# A minibinder against a DUF2505 domain-containing protein

A tyrosine stands on a strand near the target's N-terminus, with an arginine two places before it and a glutamate two places after. The target is a DUF2505 domain-containing protein from a Chloroflexota bacterium, possibly one domain of it, and the site spans strands and a helical stretch. The binder has 64 residues.

Target: MFLRAYVELHLPIAKVEEALLRTPAEWIPRLASSAEEHGDQLLAEVGFPVSALQLGKRVEIELGPAVRTPGRTWLPVSWRATGPGGIFPTLEGELEVAALGPHLTQLGLSARYKPPFGLLGESLDRALLHRVAEATVRDFVERVASALRQRRVAA

Starting binder: DEEKLRRKARKGFRRLYRKEDPDMTDRELRYNFRHAYRYVRYQYPDIDDISEIVKYLRDYFFRV

All structures are computed, and every effect comes from comparing predicted interfaces, with nothing measured. Each variant is built on the incumbent, the best design so far, and judged against it.

## The second helix and the strands

Variant 1 is Y31F. The binder's Y31 packs on target A5 and Y6 and hydrogen-bonds to the Y6 backbone. Predicted binding is weaker, and the binder has no reliable placement. Phenylalanine lacks the hydroxyl, so this starting arrangement may need a polar group here.

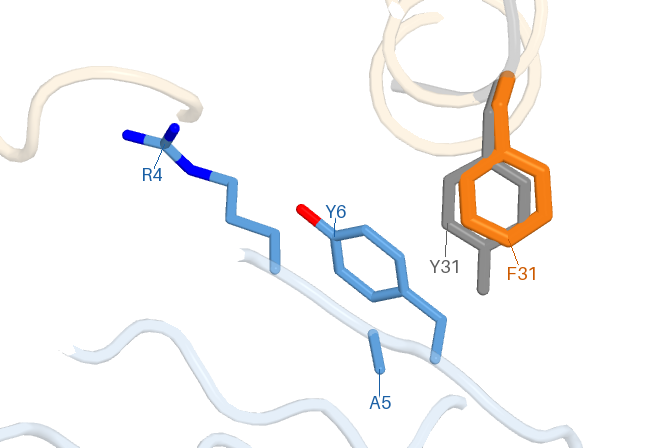
Y31F overlaid on the earlier pose by target R4, A5 and Y6, with the old side chain gray, the new one orange and target residues blue. In every panel, a dashed line is a polar contact in that particular model; the text goes by what most predictions agree on, which may be fewer bonds.

Variant 2 combines Y39V and Q43L. Binder Y39 rests on target R72 and A98, while Q43 hydrogen-bonds to the backbone of target A99. The variant is predicted to bind far worse, and its position is uncertain. Valine lacks the ring's reach and leucine cannot make that bond; either could matter.

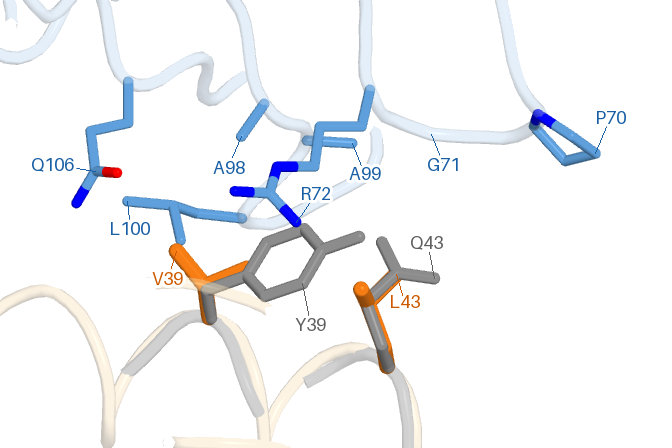
Y39V and Q43L overlaid on the earlier pose, near target R72, A98, A99 and L100.

## Around the target's N-terminal strand

Variant 3 carries M24K and F62L, replacing two residues that only graze target R4. Predicted binding is essentially unchanged. Binder K24 hydrogen-bonds to the backbone of target F2, and L62 has no lasting contact. The starting design remains the incumbent.

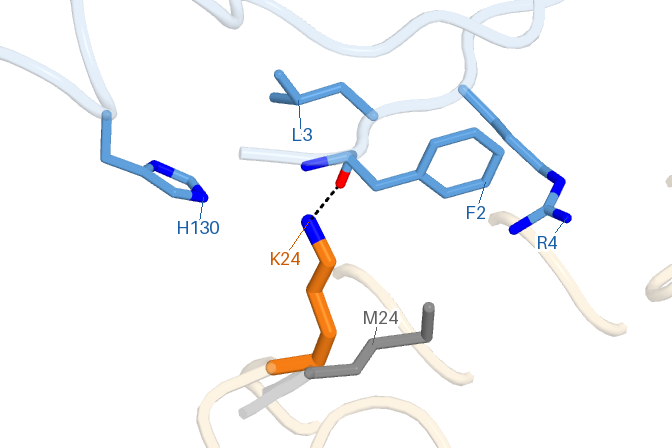
M24K with target F2, L3, R4 and H130.

Variant 4 pairs E28T with F61H. Binder E28 hydrogen-bonds to target H130; F61 packs on target R4 and makes a backbone hydrogen bond with it. Predicted binding is stronger, and this becomes the incumbent.

The pose shifts. Binder T28 packs against and hydrogen-bonds to target E134, while H61 lies on target R4 and Y6, hydrogen-bonding to the latter. Binder D21 and D23 reach target H130, though binder R27 loses its salt bridge to E134 and Y60 its backbone bond to target R72. Removing an acid near E134 may help, as may a ring that can hydrogen-bond, but the two effects cannot be separated.

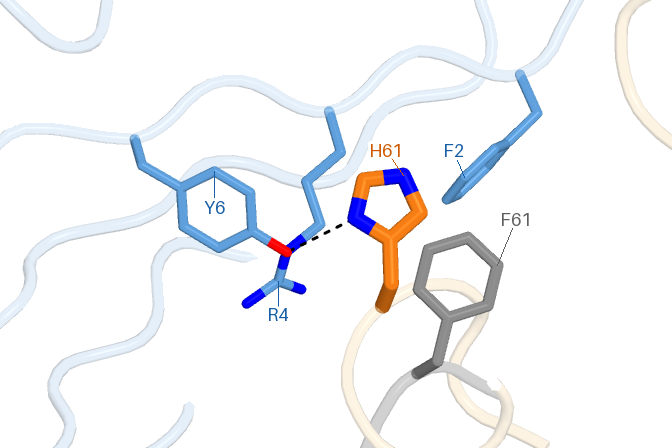
F61H with target F2, R4 and Y6.

Variant 5, A36L, enlarges an alanine that just brushes target Y6. It is predicted to be harmful. Leucine does pack on Y6, but binder Y60 and H61 stop doing so, and new contacts to target L3 and E134 do not compensate. The leucine probably crowds out better partners.

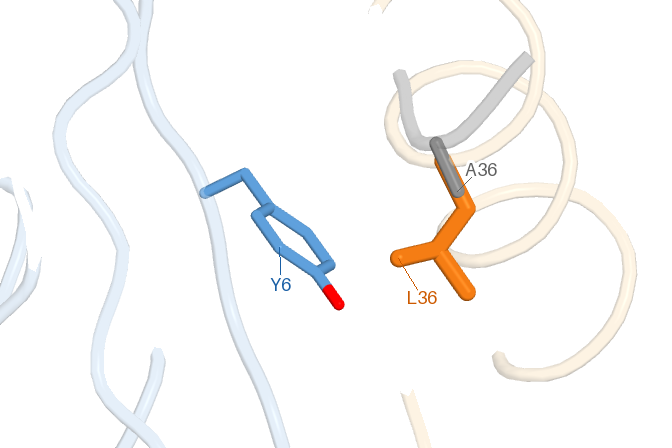
A36L beside target Y6.

## The binder's first loop and its neighbors

Variant 6 is D23Y, at an aspartate lying against target R126 and H130. The substitution is predicted to be helpful and is carried forward. Tyrosine keeps both contacts and adds target A127. A broad ring plausibly covers this helical surface better than a short carboxylate.

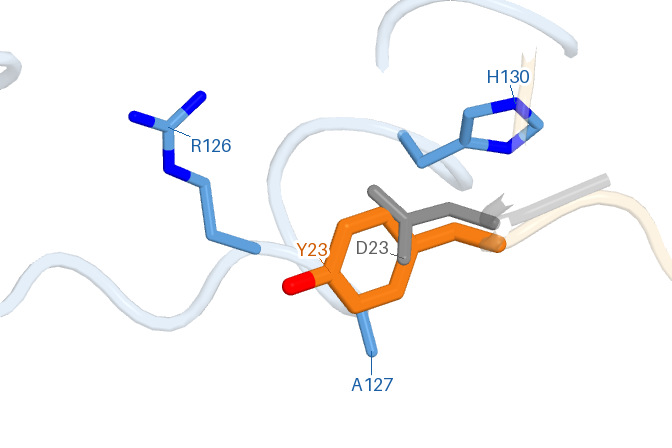
D23Y with target R126, A127 and H130.

Variant 7 makes A36K and Y42F. Binder A36 sits at the fringe of target Y6, and Y42 packs along target A99, L100 and G101. Predicted binding is much weaker, with no dependable pose. Crowding at position 36 would fit the leucine result, but the missing hydroxyl at 42 may also count.

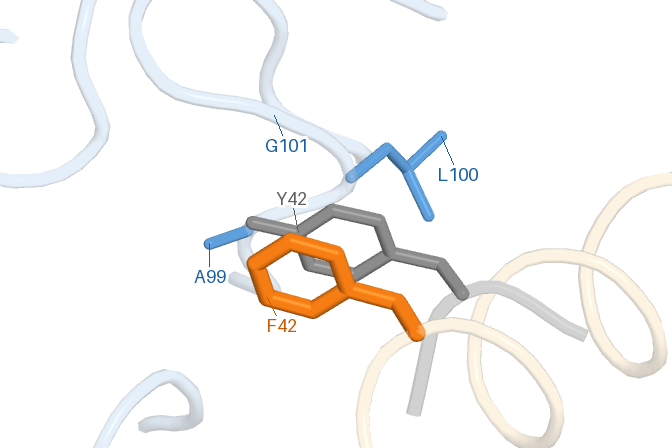
Y42F with target A99, L100 and G101.

Variant 8 brings M24A, T25S and F62W. Binder M24 skims target H130, T25 has no regular partner, and F62 packs on target F2. The trio is predicted to bind better and becomes the incumbent. A24 and S25 lightly touch target E134, A24 still skims H130, and W62 stays on F2. Binder R63 also no longer sits close to the like-charged target R72. That relief or the larger ring could help, though no single substitution can be credited.

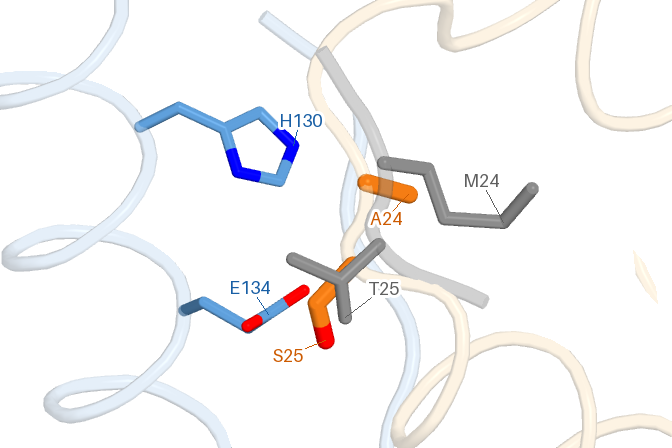
M24A and T25S with target H130 and E134.

## The outer helices and the target's arginines

Variant 9 joins R18K to Y60R. Binder R18 makes no sustained contact, whereas Y60 packs on target Y6, R72 and A98 and hydrogen-bonds to target Q106. This pair is predicted to bind worse. K18 stays free. R60 keeps the Q106 bond and forms a salt bridge with target E96, but gives up the ring's packing and sits near target R4 and R72. Binder R63 also returns toward R72, so the gathered positive charge may be costly here.

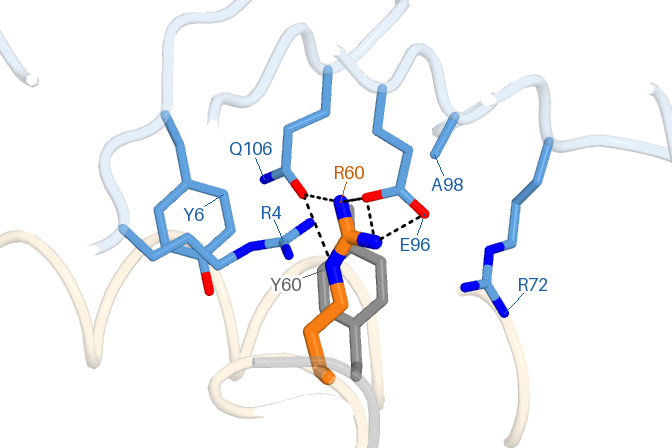
Y60R among target R4, Y6, R72, E96, A98 and Q106.

Variant 10, K8R, changes a first-helix lysine that does not engage the target. It is predicted to be harmless. The arginine keeps the charge and likewise finds no partner, and the incumbent stays.

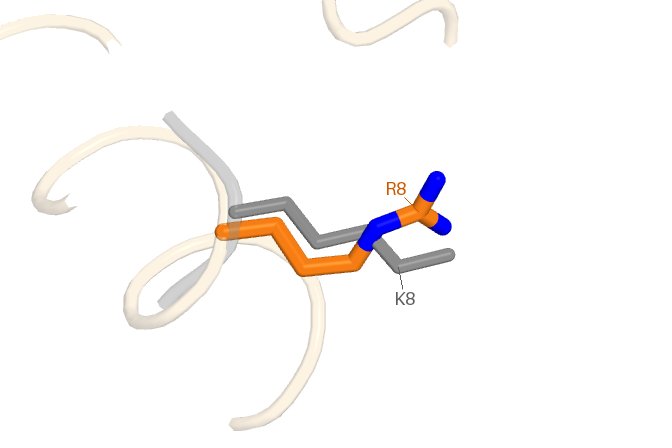
K8R, with no target residue close enough to draw.

Variant 11 combines D1G and Y31R. Binder D1 has no stable contact, and Y31 hydrogen-bonds to the backbone of target Y6. Predicted binding is stronger, and both substitutions are kept. G1 remains free, while R31 lies near target R138, a like-charge pairing that cannot explain the gain. Binder H35 acquires a hydrogen bond to target E8, which might contribute. Evidently the bond from Y31 is dispensable in this background.

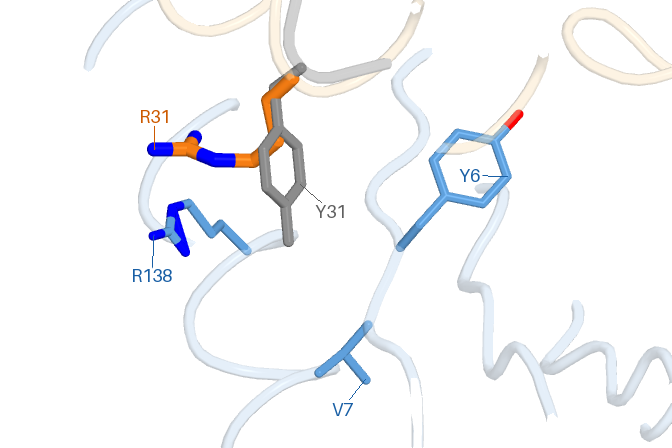
Y31R with target Y6, V7 and R138.

Variant 12 makes K8R and A9S, both at positions without steady target contact. Predicted binding holds about level, so neither is kept. The new residues also stay clear of the target. Hydrogen bonds appear from binder S25 to target E134 and from Q43 to the target's A99 backbone, without evident benefit.

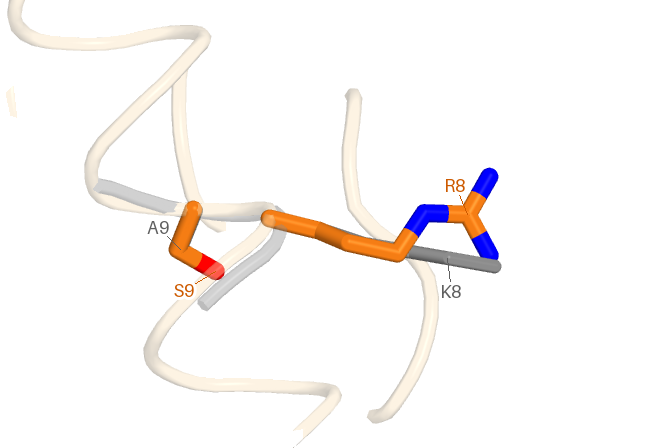
K8R and A9S, with no target residue near enough to show.

## The middle of the sheet

Variant 13 is D26E with R38K. Binder D26 has no consistent partner; R38 packs on target E8 and L100 and forms a salt bridge with E8. The pair is predicted to be harmless but brings no gain. E26 remains unengaged and K38 reproduces the arginine's contacts, suggesting that either long, positive side chain serves.

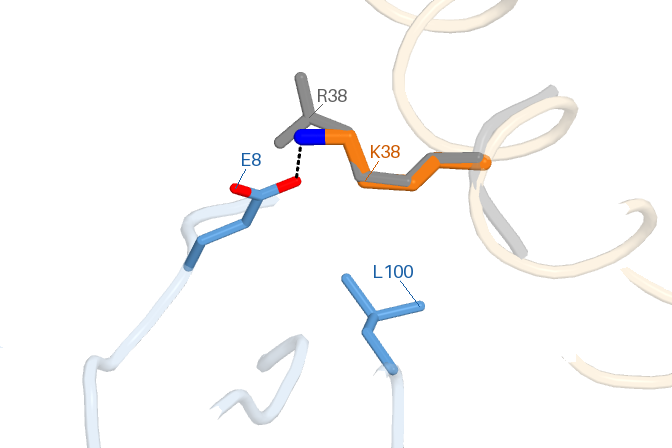
R38K with target E8 and L100.

Variant 14 introduces H35F and H61W. Binder H35 packs on target Y6 and E8, hydrogen-bonds to E8 and makes a backbone bond with target Q106. H61 packs on target R4 and Y6 and hydrogen-bonds to Y6. Together the substitutions are predicted to be very harmful.

Both new rings still pack, and some new hydrogen bonds form, but the histidines' bonds to E8 and Y6 are gone. Binder N32 also leaves target Y6, and W62 leaves target F2. Compact polar rings seem to suit this area better than bulkier, greasier ones.

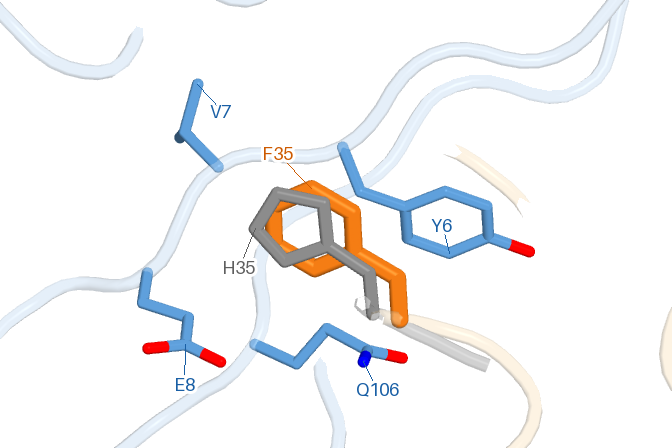
H35F with target Y6, V7, E8 and Q106.

Variant 15 carries K11E, D26E and Y60R. Of the old residues, only Y60 engages the target, packing on Y6 and R72 and hydrogen-bonding to Q106. Predicted binding scarcely moves, and the incumbent stands. The glutamates make no steady contact, and R60 again bridges to target E96 near R4 and R72. The cost seen in variant 9 thus appears to depend on the background or accompanying substitutions.

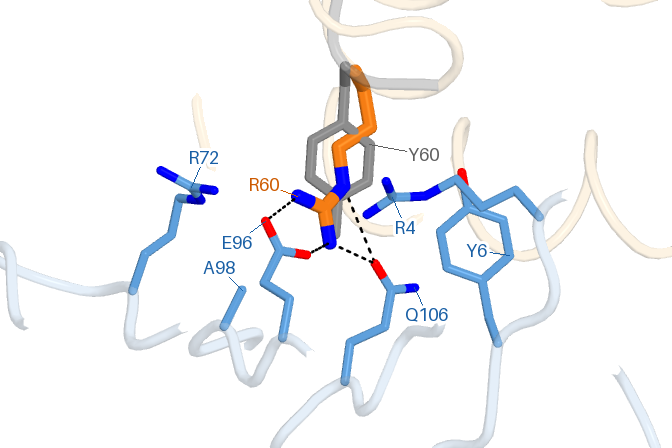
Y60R with target R4, Y6, R72, E96, A98 and Q106.

Variant 16 makes R31E, Y39H and W62Y. Binder R31 is near target R138, Y39 hydrogen-bonds to target R72 and packs on R72, A98 and L100, and W62 rests on target F2. The result is weaker predicted binding. E31 forms a salt bridge with R138 and Y62 stays on F2, but H39 only skims the tyrosine's partners, and binder H35 loses its bond to target E8. These losses may outweigh the improved charge pairing.

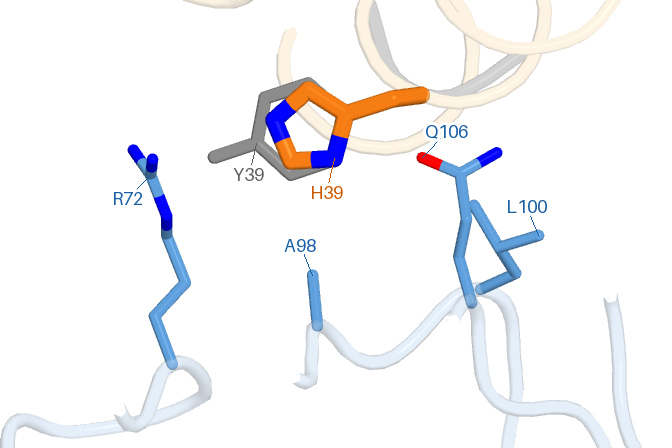
Y39H with target R72, A98, L100 and Q106.

Variant 17 combines R38K and Y60R, replacing the arginine on target E8 and L100 and the tyrosine on target Y6, R72 and Q106. It is predicted to bind about as well, and is not adopted. K38 preserves the E8 salt bridge. R60 pairs with target E96 and adds a backbone bond with target R4, while binder Y39 stops packing on R72. Gains and losses perhaps cancel.

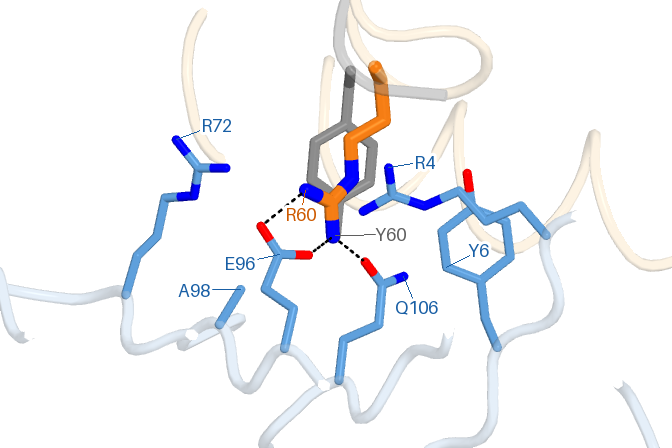
Y60R near target R4, Y6, R72, E96, A98 and Q106.

Variant 18 pairs A24Y with Y39E. Binder A24 lightly contacts target H130 and E134, and Y39 covers target R72, A98 and L100. Predicted binding is far weaker, and no trustworthy pose emerges. Glutamate could complement R72 but is poorly suited to the nonpolar A98 and L100. The added bulk at 24 may also interfere.

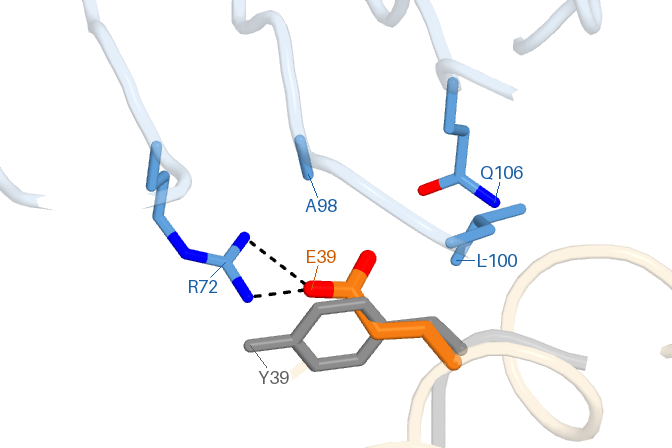
Y39E with target R72, A98, L100 and Q106.

## The whole interface

The best design is variant 11, carrying D1G, D23Y, M24A, T25S, E28T, Y31R, F61H and F62W. It is predicted to bind far better than the start, with a confidently modelled interface.

Final binder: GEEKLRRKARKGFRRLYRKEDPYASDRTLRRNFRHAYRYVRYQYPDIDDISEIVKYLRDYHWRV

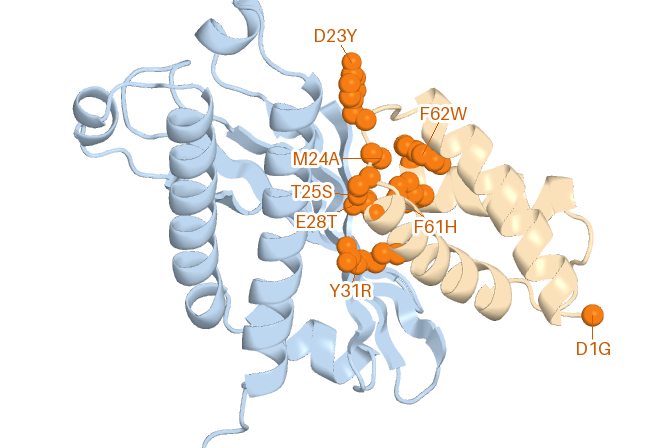
The final complex, with the target pale blue, the binder pale orange and side chains that differ from the start as orange spheres.

On the target's strands, the predictions favor rings that combine packing with hydrogen bonding: binder H35 at target Y6 and E8, H61 at R4 and Y6, and Y39 across R72, A98 and L100. Every variant replacing Y39 fares worse, though each carries other substitutions too. Binder Y42 covers target A99 through G101, W62 meets target F2, and either arginine or lysine at 38 pairs with target E8. At 60, tyrosine packs and bonds to target Q106, while arginine at best matches it.

On the helical side, the predictions favor tyrosine at binder position 23 against target R126, A127 and H130, the most clearly isolated gain. The best design also has binder D21 bonded to H130, a small polar T28 at target E134, and a polar arginine at 31.

The predictions disfavor enlarging binder A36 beside target Y6, exchanging both histidines for larger hydrophobic rings, and giving up aromatic packing in return for a salt bridge.